# Side-chain swaps in a minibinder against SoxS

A phenylalanine on a loop of SoxS, a protein from Alphaproteobacteria, sits between the two helices of a 73-residue minibinder in the starting model. All structures and outcomes here are computed rather than measured, with each effect on binding inferred from a predicted complex and an assessment of its interface.

Target sequence: MMLALALPAAAAELVMIDREGCGYCIAWKKEIGPAYPNTDLGQFAPLRVVNIREGEPDGVSFARPVLFTPTFILIEDGAELARIEGYPGEDFFWGLLEKMLKENTDFVGSS

Starting binder: SKRRRKFFKNSDLFEEFKNRVKYYEDFYKDNLDYYKDELSDEELDELADAFEEVFEKRFDDFVELAEEDLENQ

Computed backbone of the complex, before any changes:
């Protein structure tokens, strides 16, 4: 339980970079979006939507430029830990997200 | 199983792989359409190179997830 890592990880975010007219962004928001805040993944890393033209939010540092929408960036303590470019469908996306959280944080899911 | 280390061979997994390839081709085209009037030919080549890296990484992730699914299911 050490613990300093786990507790600050409650400040983790999933930053979704979108743009107007992005079909796969719309698909994600329809298929994943409603359920996301009710999952342990979504409670661990709450969603923040940022338009690609806005760039890095204040206090957040991306590891490299964002070139594609959608792009999902795992942020912890203001720094990018990992990202998923694209939305390849519902079941695959949940798997990718869980893998990313488990590999990069103290996340322990029940799924 | 040793089949976990190969591309999909049964029809269900092979079809799923083809769907993922199709998705990433469409994903790239959608993003390219967004940029094409704003970028030079060199910048478009850089975008294509970046996409290739995305595709390779996601393909590797798909293979890993499929292997884990076979082990747990």
């Amino acid at each position: 339980m050490m613990l300093a890592l786990a507790l600050p990880a409650a400040a983790a975010e999933l930053v979704m970079i979108d743009r107007e007219g992005c079909g796969y962004c719309i698909a994600w928001k329809k298929e994943i979006g409603p359920a996301y805040p009710n999952t342990d993944l979504g409670q661990f890393a709450p969603l923040r939507v940022v338009n690609i033209r806005e760039g890095e939010p204040d206090g957040v540092s991306f590891a490299r430029p964002v070139l594609f929408t959608p792009t999902f960036i795992l942020i912890e303590d203001g720094a990018e830990l990992a990202r998923i470019e694209g939305y390849p469908g519902e079941d695959f996306f949940w798997g990718l997200l869980e893998k990313m959280l488990k590999e990069n944080t103290d996340f322990v899911g029940s799924s | 199983s040793k089949r976990r280390r190969k591309f999909f061979k049964n029809s269900d997994l092979f079809e799923e792989f083809k769907n993922r390839v199709k998705y990433y081709e469409d994903f790239y085209k959608d993003n390219l359409d967004y940029y094409k009037d704003e970028l030079s030919d060199e910048e478009l080549d850089e975008l294509a190179d970046a996409f290739e890296e995305v595709f390779e990484k996601r393909f590797d992730d798909f293979v890993e997830l499929a292997e884990e699914d076979l082990e747990n299911q």

That phenylalanine is target Phe68. The site extends from target Arg19 and Leu67, across the Glu85–Pro88 segment, to a helix bearing Phe92, Gly95, Leu96 and Lys99. Each variant is built on the running best, initially the starting binder, and compared with it. Residues belong to the binder unless assigned to the target.

## Tyr23→Met/Tyr28→Leu

The predicted effect of Tyr23→Met/Tyr28→Leu is strongly unfavorable for binding. In helix 1, Tyr23 lies against target Tyr24, Gly86, Tyr87 and Pro88 and hydrogen-bonds to the target Tyr87 backbone. Methionine retains only target Pro88. Since Tyr28 merely grazes target Phe68, losing the ring and hydroxyl at position 23 is the likelier cause.

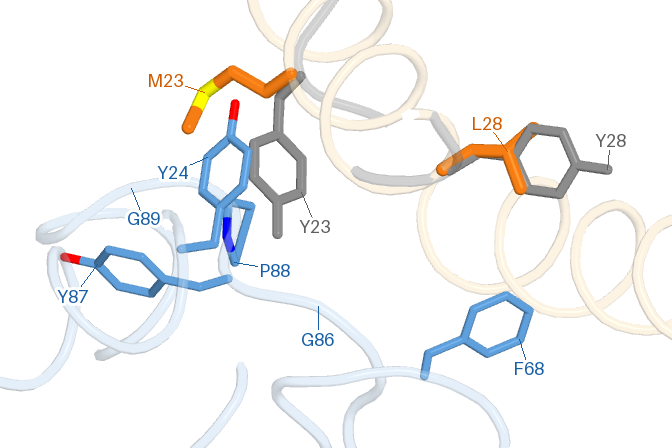
Tyr23→Met/Tyr28→Leu near target Tyr24, Phe68, Tyr87 and Pro88, with old side chains gray, new ones orange and target residues blue. Only one of the repeated predictions is pictured each time, with dashes for its possible hydrogen bonds; the text follows the consensus of the predictions, so the two can differ.

## Lys6→Arg/Leu65→Phe

In a word, the prediction for Lys6→Arg/Leu65→Phe is better. Leu65, in helix 2, touches target Phe92, Gly95 and Lys99, and phenylalanine adds target Leu96. A broad ring plausibly suits the space that glycine leaves on the target helix. Loop position 6 makes no lasting contact with either side chain, but neighboring Phe7, Phe8 and Lys9 now reach the target, so either swap may contribute. Although Arg58 loses its salt bridge to target Glu85, this variant becomes the running best.

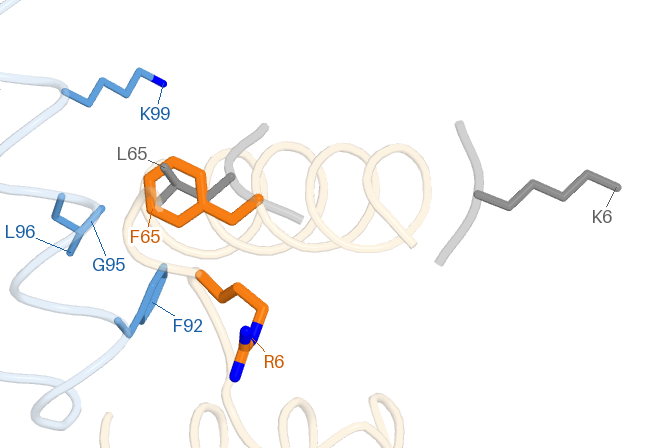
Leu65→Phe/Lys6→Arg with target Phe92, Gly95, Leu96 and Lys99.

## Arg5→Val/Tyr28→Thr/Asp61→Ile

For Arg5→Val/Tyr28→Thr/Asp61→Ile, modelled binding is greatly weakened relative to the running best. Isoleucine at position 61 in helix 2 preserves contact with target Phe92 and Leu96 but cannot form the aspartate's salt bridge to target Lys99. The other swaps remove only glancing contacts, which points to the missing charge, though binder Tyr24 also leaves target Pro88.

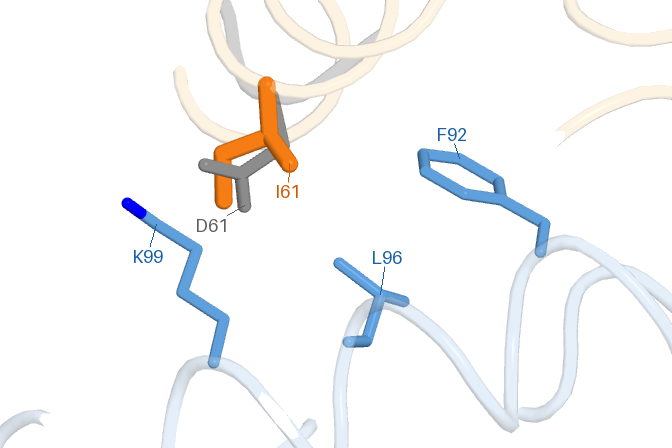
Asp61→Ile beside target Phe92, Leu96 and Lys99.

## Tyr23→Ser/Glu64→Ser

Given Tyr23→Ser/Glu64→Ser, the binder is expected to bind the target worse. A backbone hydrogen bond from Ser23 to target Tyr24 replaces the tyrosine's broad packing and its bond to target Tyr87. In helix 2, Ser64 gives up a salt bridge to target Lys99. Either loss could account for the decline.

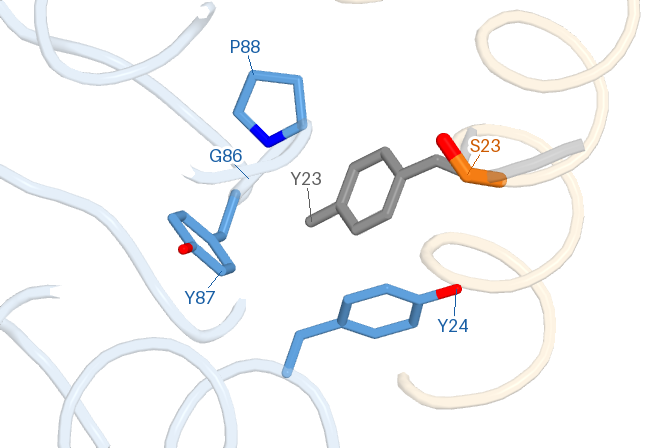
Tyr23→Ser with target Tyr24, Gly86, Tyr87 and Pro88.

## Val54→Lys/Phe65→Arg

Against the running best, the computed outcome for Val54→Lys/Phe65→Arg is a large loss. Beforehand, Val54 in helix 2 rests on target Glu85, and Phe65 covers the target helix. The variant cannot be placed reliably, so its contacts are unknown. Long, positively charged side chains may pack poorly at these positions, and Arg65 could also repel target Lys99.

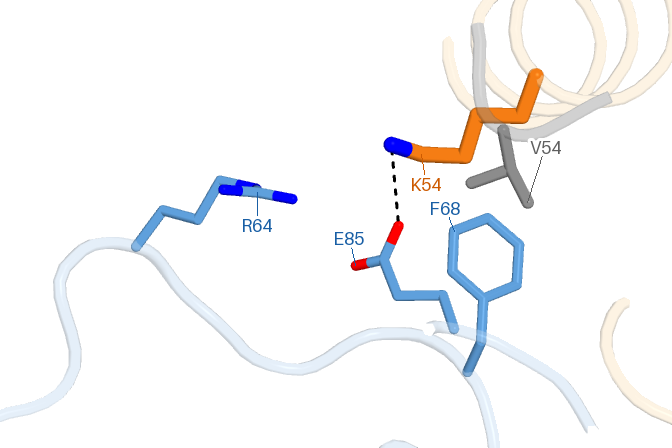
Val54→Lys near target Arg64, Phe68 and Glu85.

## Asn31→Leu/Tyr34→Ser

Asn31→Leu/Tyr34→Ser has a very unfavorable predicted effect on binding. In helix 1 of the running best, Asn31 touches target Phe68 and hydrogen-bonds to the target Thr69 backbone, while Tyr34 leans on target Arg19. Leucine's side chain cannot make that bond, and serine offers little packing surface. These explanations are tentative because the variant yields no dependable bound arrangement.

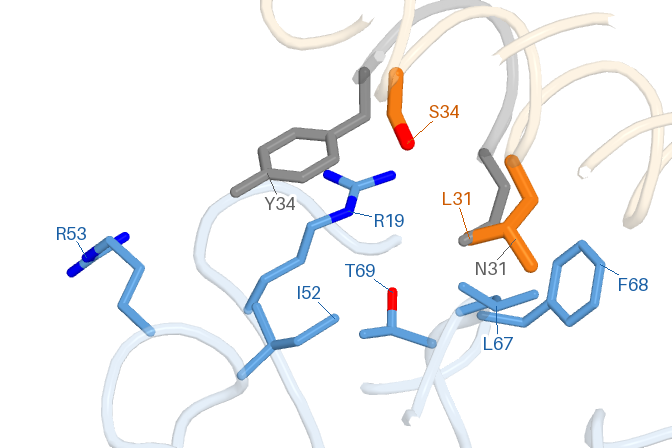
Asn31→Leu/Tyr34→Ser laid onto the earlier design's pose, with target Arg19, Phe68 and Thr69.

## Arg5→Leu/Phe27→Ser

Summed up briefly, Arg5→Leu/Phe27→Ser is predicted to be far worse. Phe27 in helix 1 spans target Phe68, Pro70, Glu85 and Gly86, whereas Arg5 only brushes target Trp94. The variant's position on SoxS is uncertain, but replacing the central ring with a small polar group probably leaves a gap in the interface.

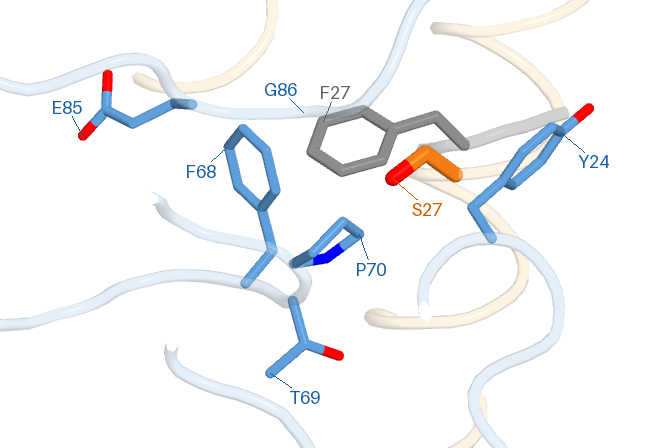
Phe27→Ser among target Phe68, Pro70, Glu85 and Gly86.

## Tyr34→Arg/Leu47→Glu/Glu64→Asp

With Tyr34→Arg/Leu47→Glu/Glu64→Asp, computed binding is much weaker than in the running best. Arg34 trades packing against target Arg19 for a hydrogen bond to the target Gly21 backbone. In helix 2, Glu47 keeps target Leu67 but loses target Phe68, while Asp64 preserves the salt bridge to target Lys99. Placing a carboxylate beside nonpolar residues, or one arginine near another, may be costly. Phe8 and Lys9 also lose their target contacts.

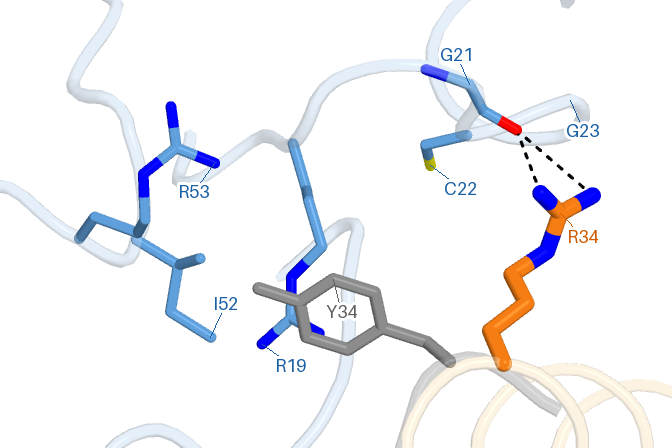
Tyr34→Arg near target Arg19, Gly21, Ile52 and Arg53.

## Val54→Lys/Asp61→Leu/Phe65→Asn

A binder carrying Val54→Lys/Asp61→Leu/Phe65→Asn is expected to bind far worse. The swaps remove the valine against target Glu85, the charge paired with target Lys99 and the ring against target Phe92. No trustworthy complex emerges to separate their effects. Both variants containing Lys54 fare badly despite the nearby target glutamate, although both also lack Phe65.

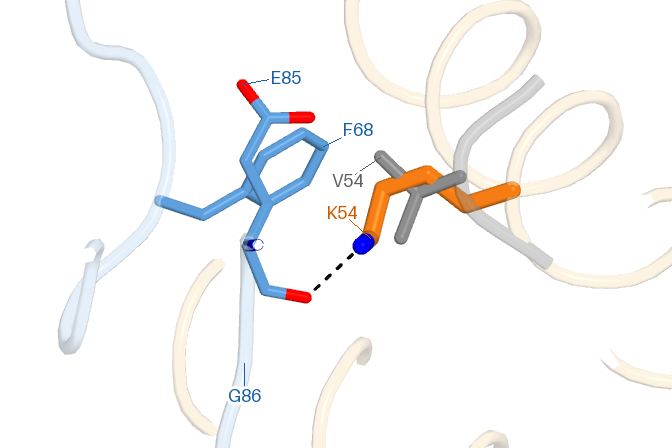
Val54→Lys with target Phe68, Glu85 and Gly86.

## Phe27→Ala/Tyr34→Phe

The modelled outcome for Phe27→Ala/Tyr34→Phe, compared with the running best, is a heavy loss. Ala27 forfeits the ring's contacts and only skims target Tyr24. Phe34 still lies against target Arg19, although the Asp30 backbone loses its hydrogen bond to that residue. As with serine, too little bulk at position 27 is the most plausible cause.

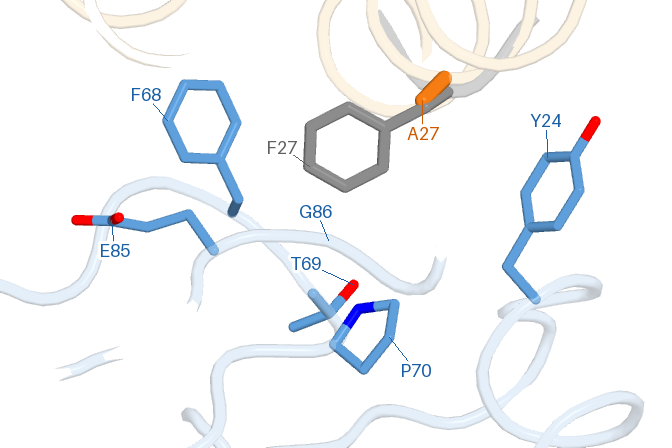
Phe27→Ala among target Tyr24, Phe68, Pro70, Glu85 and Gly86.

## Val54→Ile/Phe65→Leu

The computed effect of Val54→Ile/Phe65→Leu is unfavorable for binding. Ile54 keeps target Glu85 and also reaches target Phe68. Leu65, however, loses target Leu96 and Lys99, and the loop contacts of Phe7, Phe8 and Lys9 disappear. The losses along the target helix appear to outweigh any benefit from isoleucine.

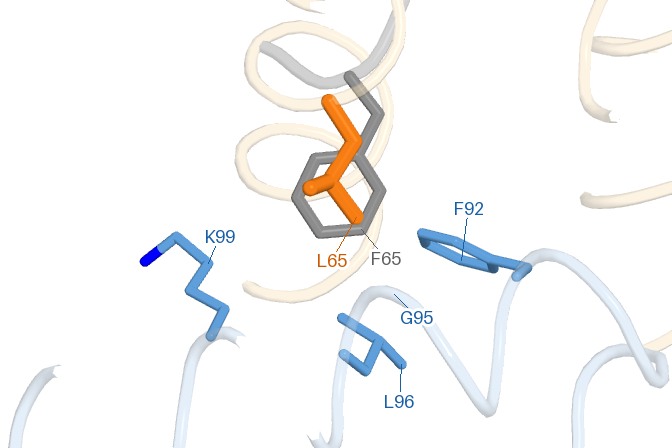
Phe65→Leu beside target Phe92, Gly95, Leu96 and Lys99.

## Phe27→His/Asn31→Leu

In short, the prediction for Phe27→His/Asn31→Leu is much worse. Both original residues touch target Phe68, and the variant has no reliable placement from which to read new contacts. Histidine is smaller and more polar than phenylalanine, and leucine lacks the amide that bonds to target Thr69. Either change could unsettle the center of the interface.

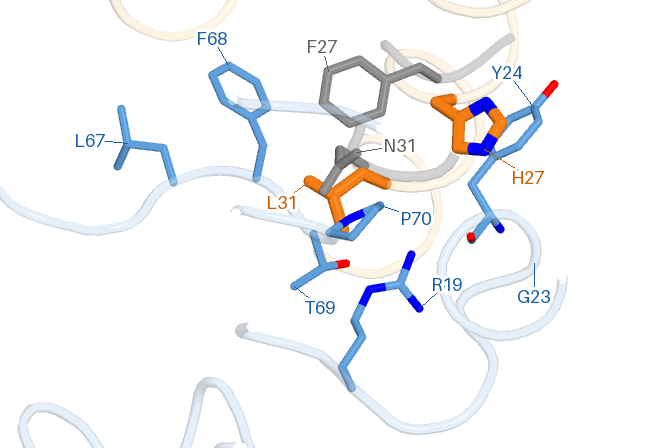
Phe27→His/Asn31→Leu laid onto the earlier design's pose, with target Tyr24, Phe68, Thr69 and Pro70.

## Arg20→Leu/Phe51→His/Val54→Ile

For Arg20→Leu/Phe51→His/Val54→Ile, predicted binding is improved relative to the running best. In helix 1, Leu20 gives up a hydrogen bond to the target Pro88 backbone but stays against target Phe92, a suitable partner for a nonpolar side chain. In helix 2, His51 maintains contact with target Phe68, and the larger Ile54 now reaches that ring as well as target Glu85.

Elsewhere, Phe7 forms a backbone-to-backbone hydrogen bond with target Phe92, and binder Tyr24 bonds to the target Glu85 backbone. A closer overall fit may explain the gain, but no single swap can be credited. All three are carried forward in the new running best.

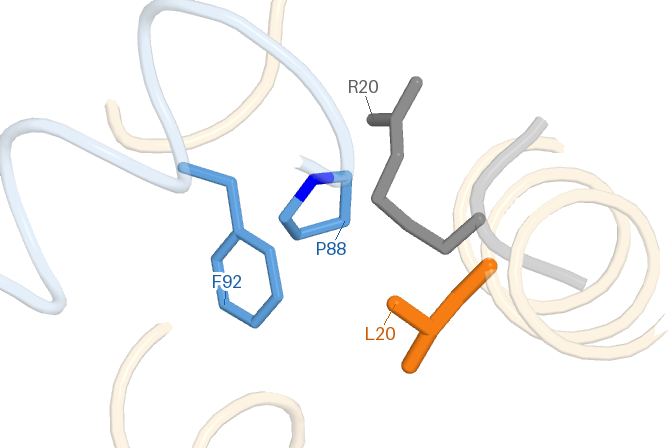
Arg20→Leu beside target Pro88 and Phe92.

## Leu47→Phe/Glu52→Lys

Given Leu47→Phe/Glu52→Lys, the binder is expected to bind about as well as before. Phe47 touches target Leu67 and Phe68 just as leucine does, and position 52 in helix 2 has no persistent target contact with either charge. Position 47 seems to tolerate a larger nonpolar group, but neither swap is retained.

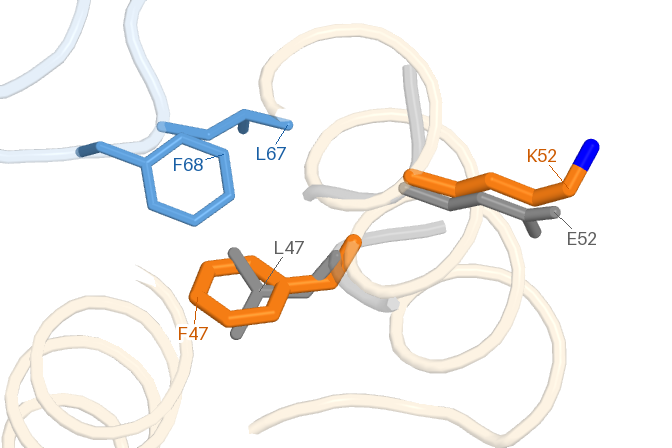
Leu47→Phe/Glu52→Lys with target Leu67 and Phe68.

## Phe27→Tyr/Asn31→Tyr/Tyr35→Phe

Relative to the running best, the predicted outcome for Phe27→Tyr/Asn31→Tyr/Tyr35→Phe is a large loss. Tyr27 adds hydrogen bonds to the backbone of target Pro70 and Gly86. Tyr31 bonds to the target backbone at Leu67 instead of Thr69. Phe35, also in helix 1, loses the tyrosine's bond to target Leu67 and shifts to target Arg19 and Ile52. Meanwhile, Tyr23 loses its bond to target Tyr87, suggesting that the added bulk disturbs how the helix sits.

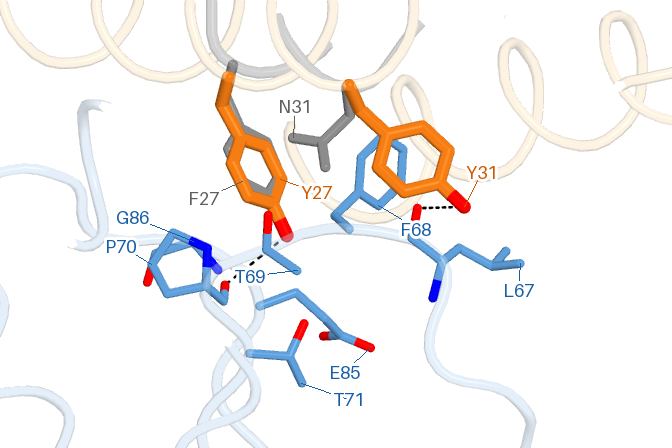
Phe27→Tyr/Asn31→Tyr near target Leu67, Phe68, Thr69, Pro70 and Gly86.

## Phe8→Leu/Ile54→Val/Phe65→Val

Phe8→Leu/Ile54→Val/Phe65→Val has an unfavorable modelled effect on binding. In the loop, Leu8 loses the ring's contact with target Phe92. Val65 retains target Phe92 but no longer reaches target Gly95, Leu96 or Lys99, and Phe7 also disengages. Because Val54 keeps the same partners as isoleucine, reduced coverage of the target helix is the likelier explanation.

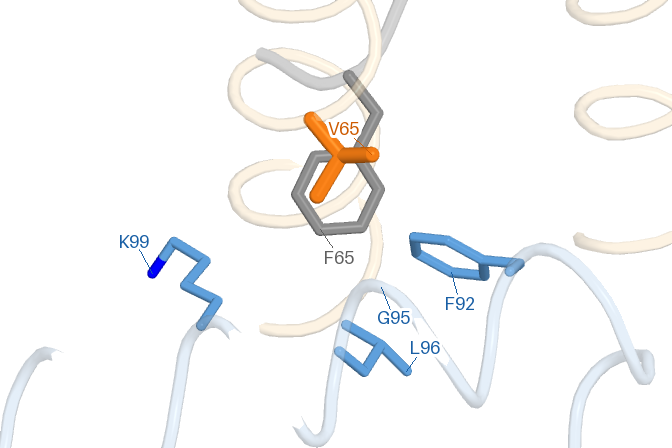
Phe65→Val with target Phe92, Gly95, Leu96 and Lys99.

## Phe27→Tyr/Tyr35→Phe

In a word, the prediction for Phe27→Tyr/Tyr35→Phe is neutral, and the running best stands. Tyr27 again bonds to the backbone of target Pro70 and Gly86, while Phe35 exchanges its bond and packing at target Leu67 for contact with target Ile52. These changes may roughly cancel. This variant differs from the much poorer Phe27→Tyr/Asn31→Tyr/Tyr35→Phe only at position 31, which identifies Asn31→Tyr as the damaging swap in that combination.

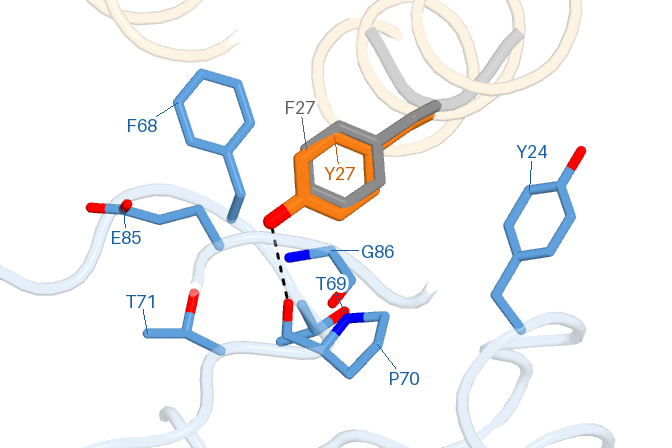
Phe27→Tyr among target Tyr24, Phe68, Pro70, Glu85 and Gly86.

## The resulting design

The best design overall carries Lys6→Arg/Arg20→Leu/Phe51→His/Val54→Ile/Leu65→Phe. It is predicted to bind far better than the starting binder, and its interface is modelled with confidence.

Final binder: SKRRRRFFKNSDLFEEFKNLVKYYEDFYKDNLDYYKDELSDEELDELADAHEEIFEKRFDDFVEFAEEDLENQ

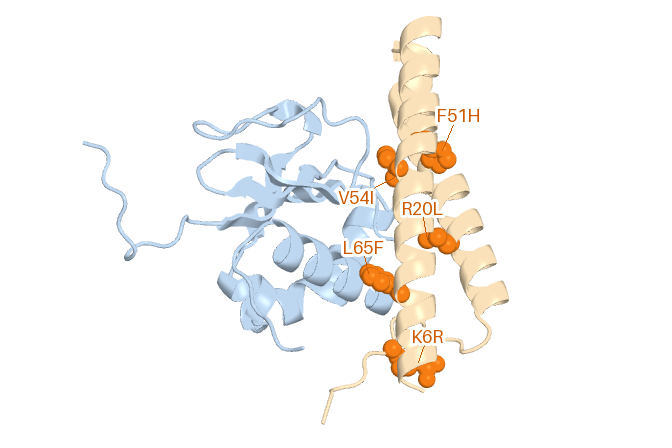
The whole final complex, with SoxS pale blue, the binder pale orange and side chains that differ from the start as orange spheres.

## What SoxS wants from a binder

On helix 1, the predictions favor large aromatic side chains accompanied by hydrogen bonds to the target backbone. Tyr23 covers target Gly86–Pro88, and Phe27 lies between target Phe68 and Gly86, where tyrosine also appears acceptable. Position 31 favors a compact, polar asparagine that bonds to target Thr69. Asp30 and Tyr34 engage target Arg19, though their individual contributions are untested.

On helix 2, the favored design places nonpolar Leu47 and Ile54, along with His51, around target Phe68. It covers the target helix near Phe92 with Phe65, supported by Leu20 and the loop's Phe7 and Phe8, and pairs acidic Asp61 and Glu64 with target Lys99.

The predictions disfavor variants that remove the ring at 23 or 65, shrink position 27, put leucine or tyrosine at 31, introduce glutamate at 47 or lysine at 54, or remove the acids facing target Lys99. Because the swaps come in groups, most of these preferences are inferences. Together they favor extending nonpolar packing around target Phe68 and Phe92 while preserving the hydrogen bonds of Tyr23 and Asn31.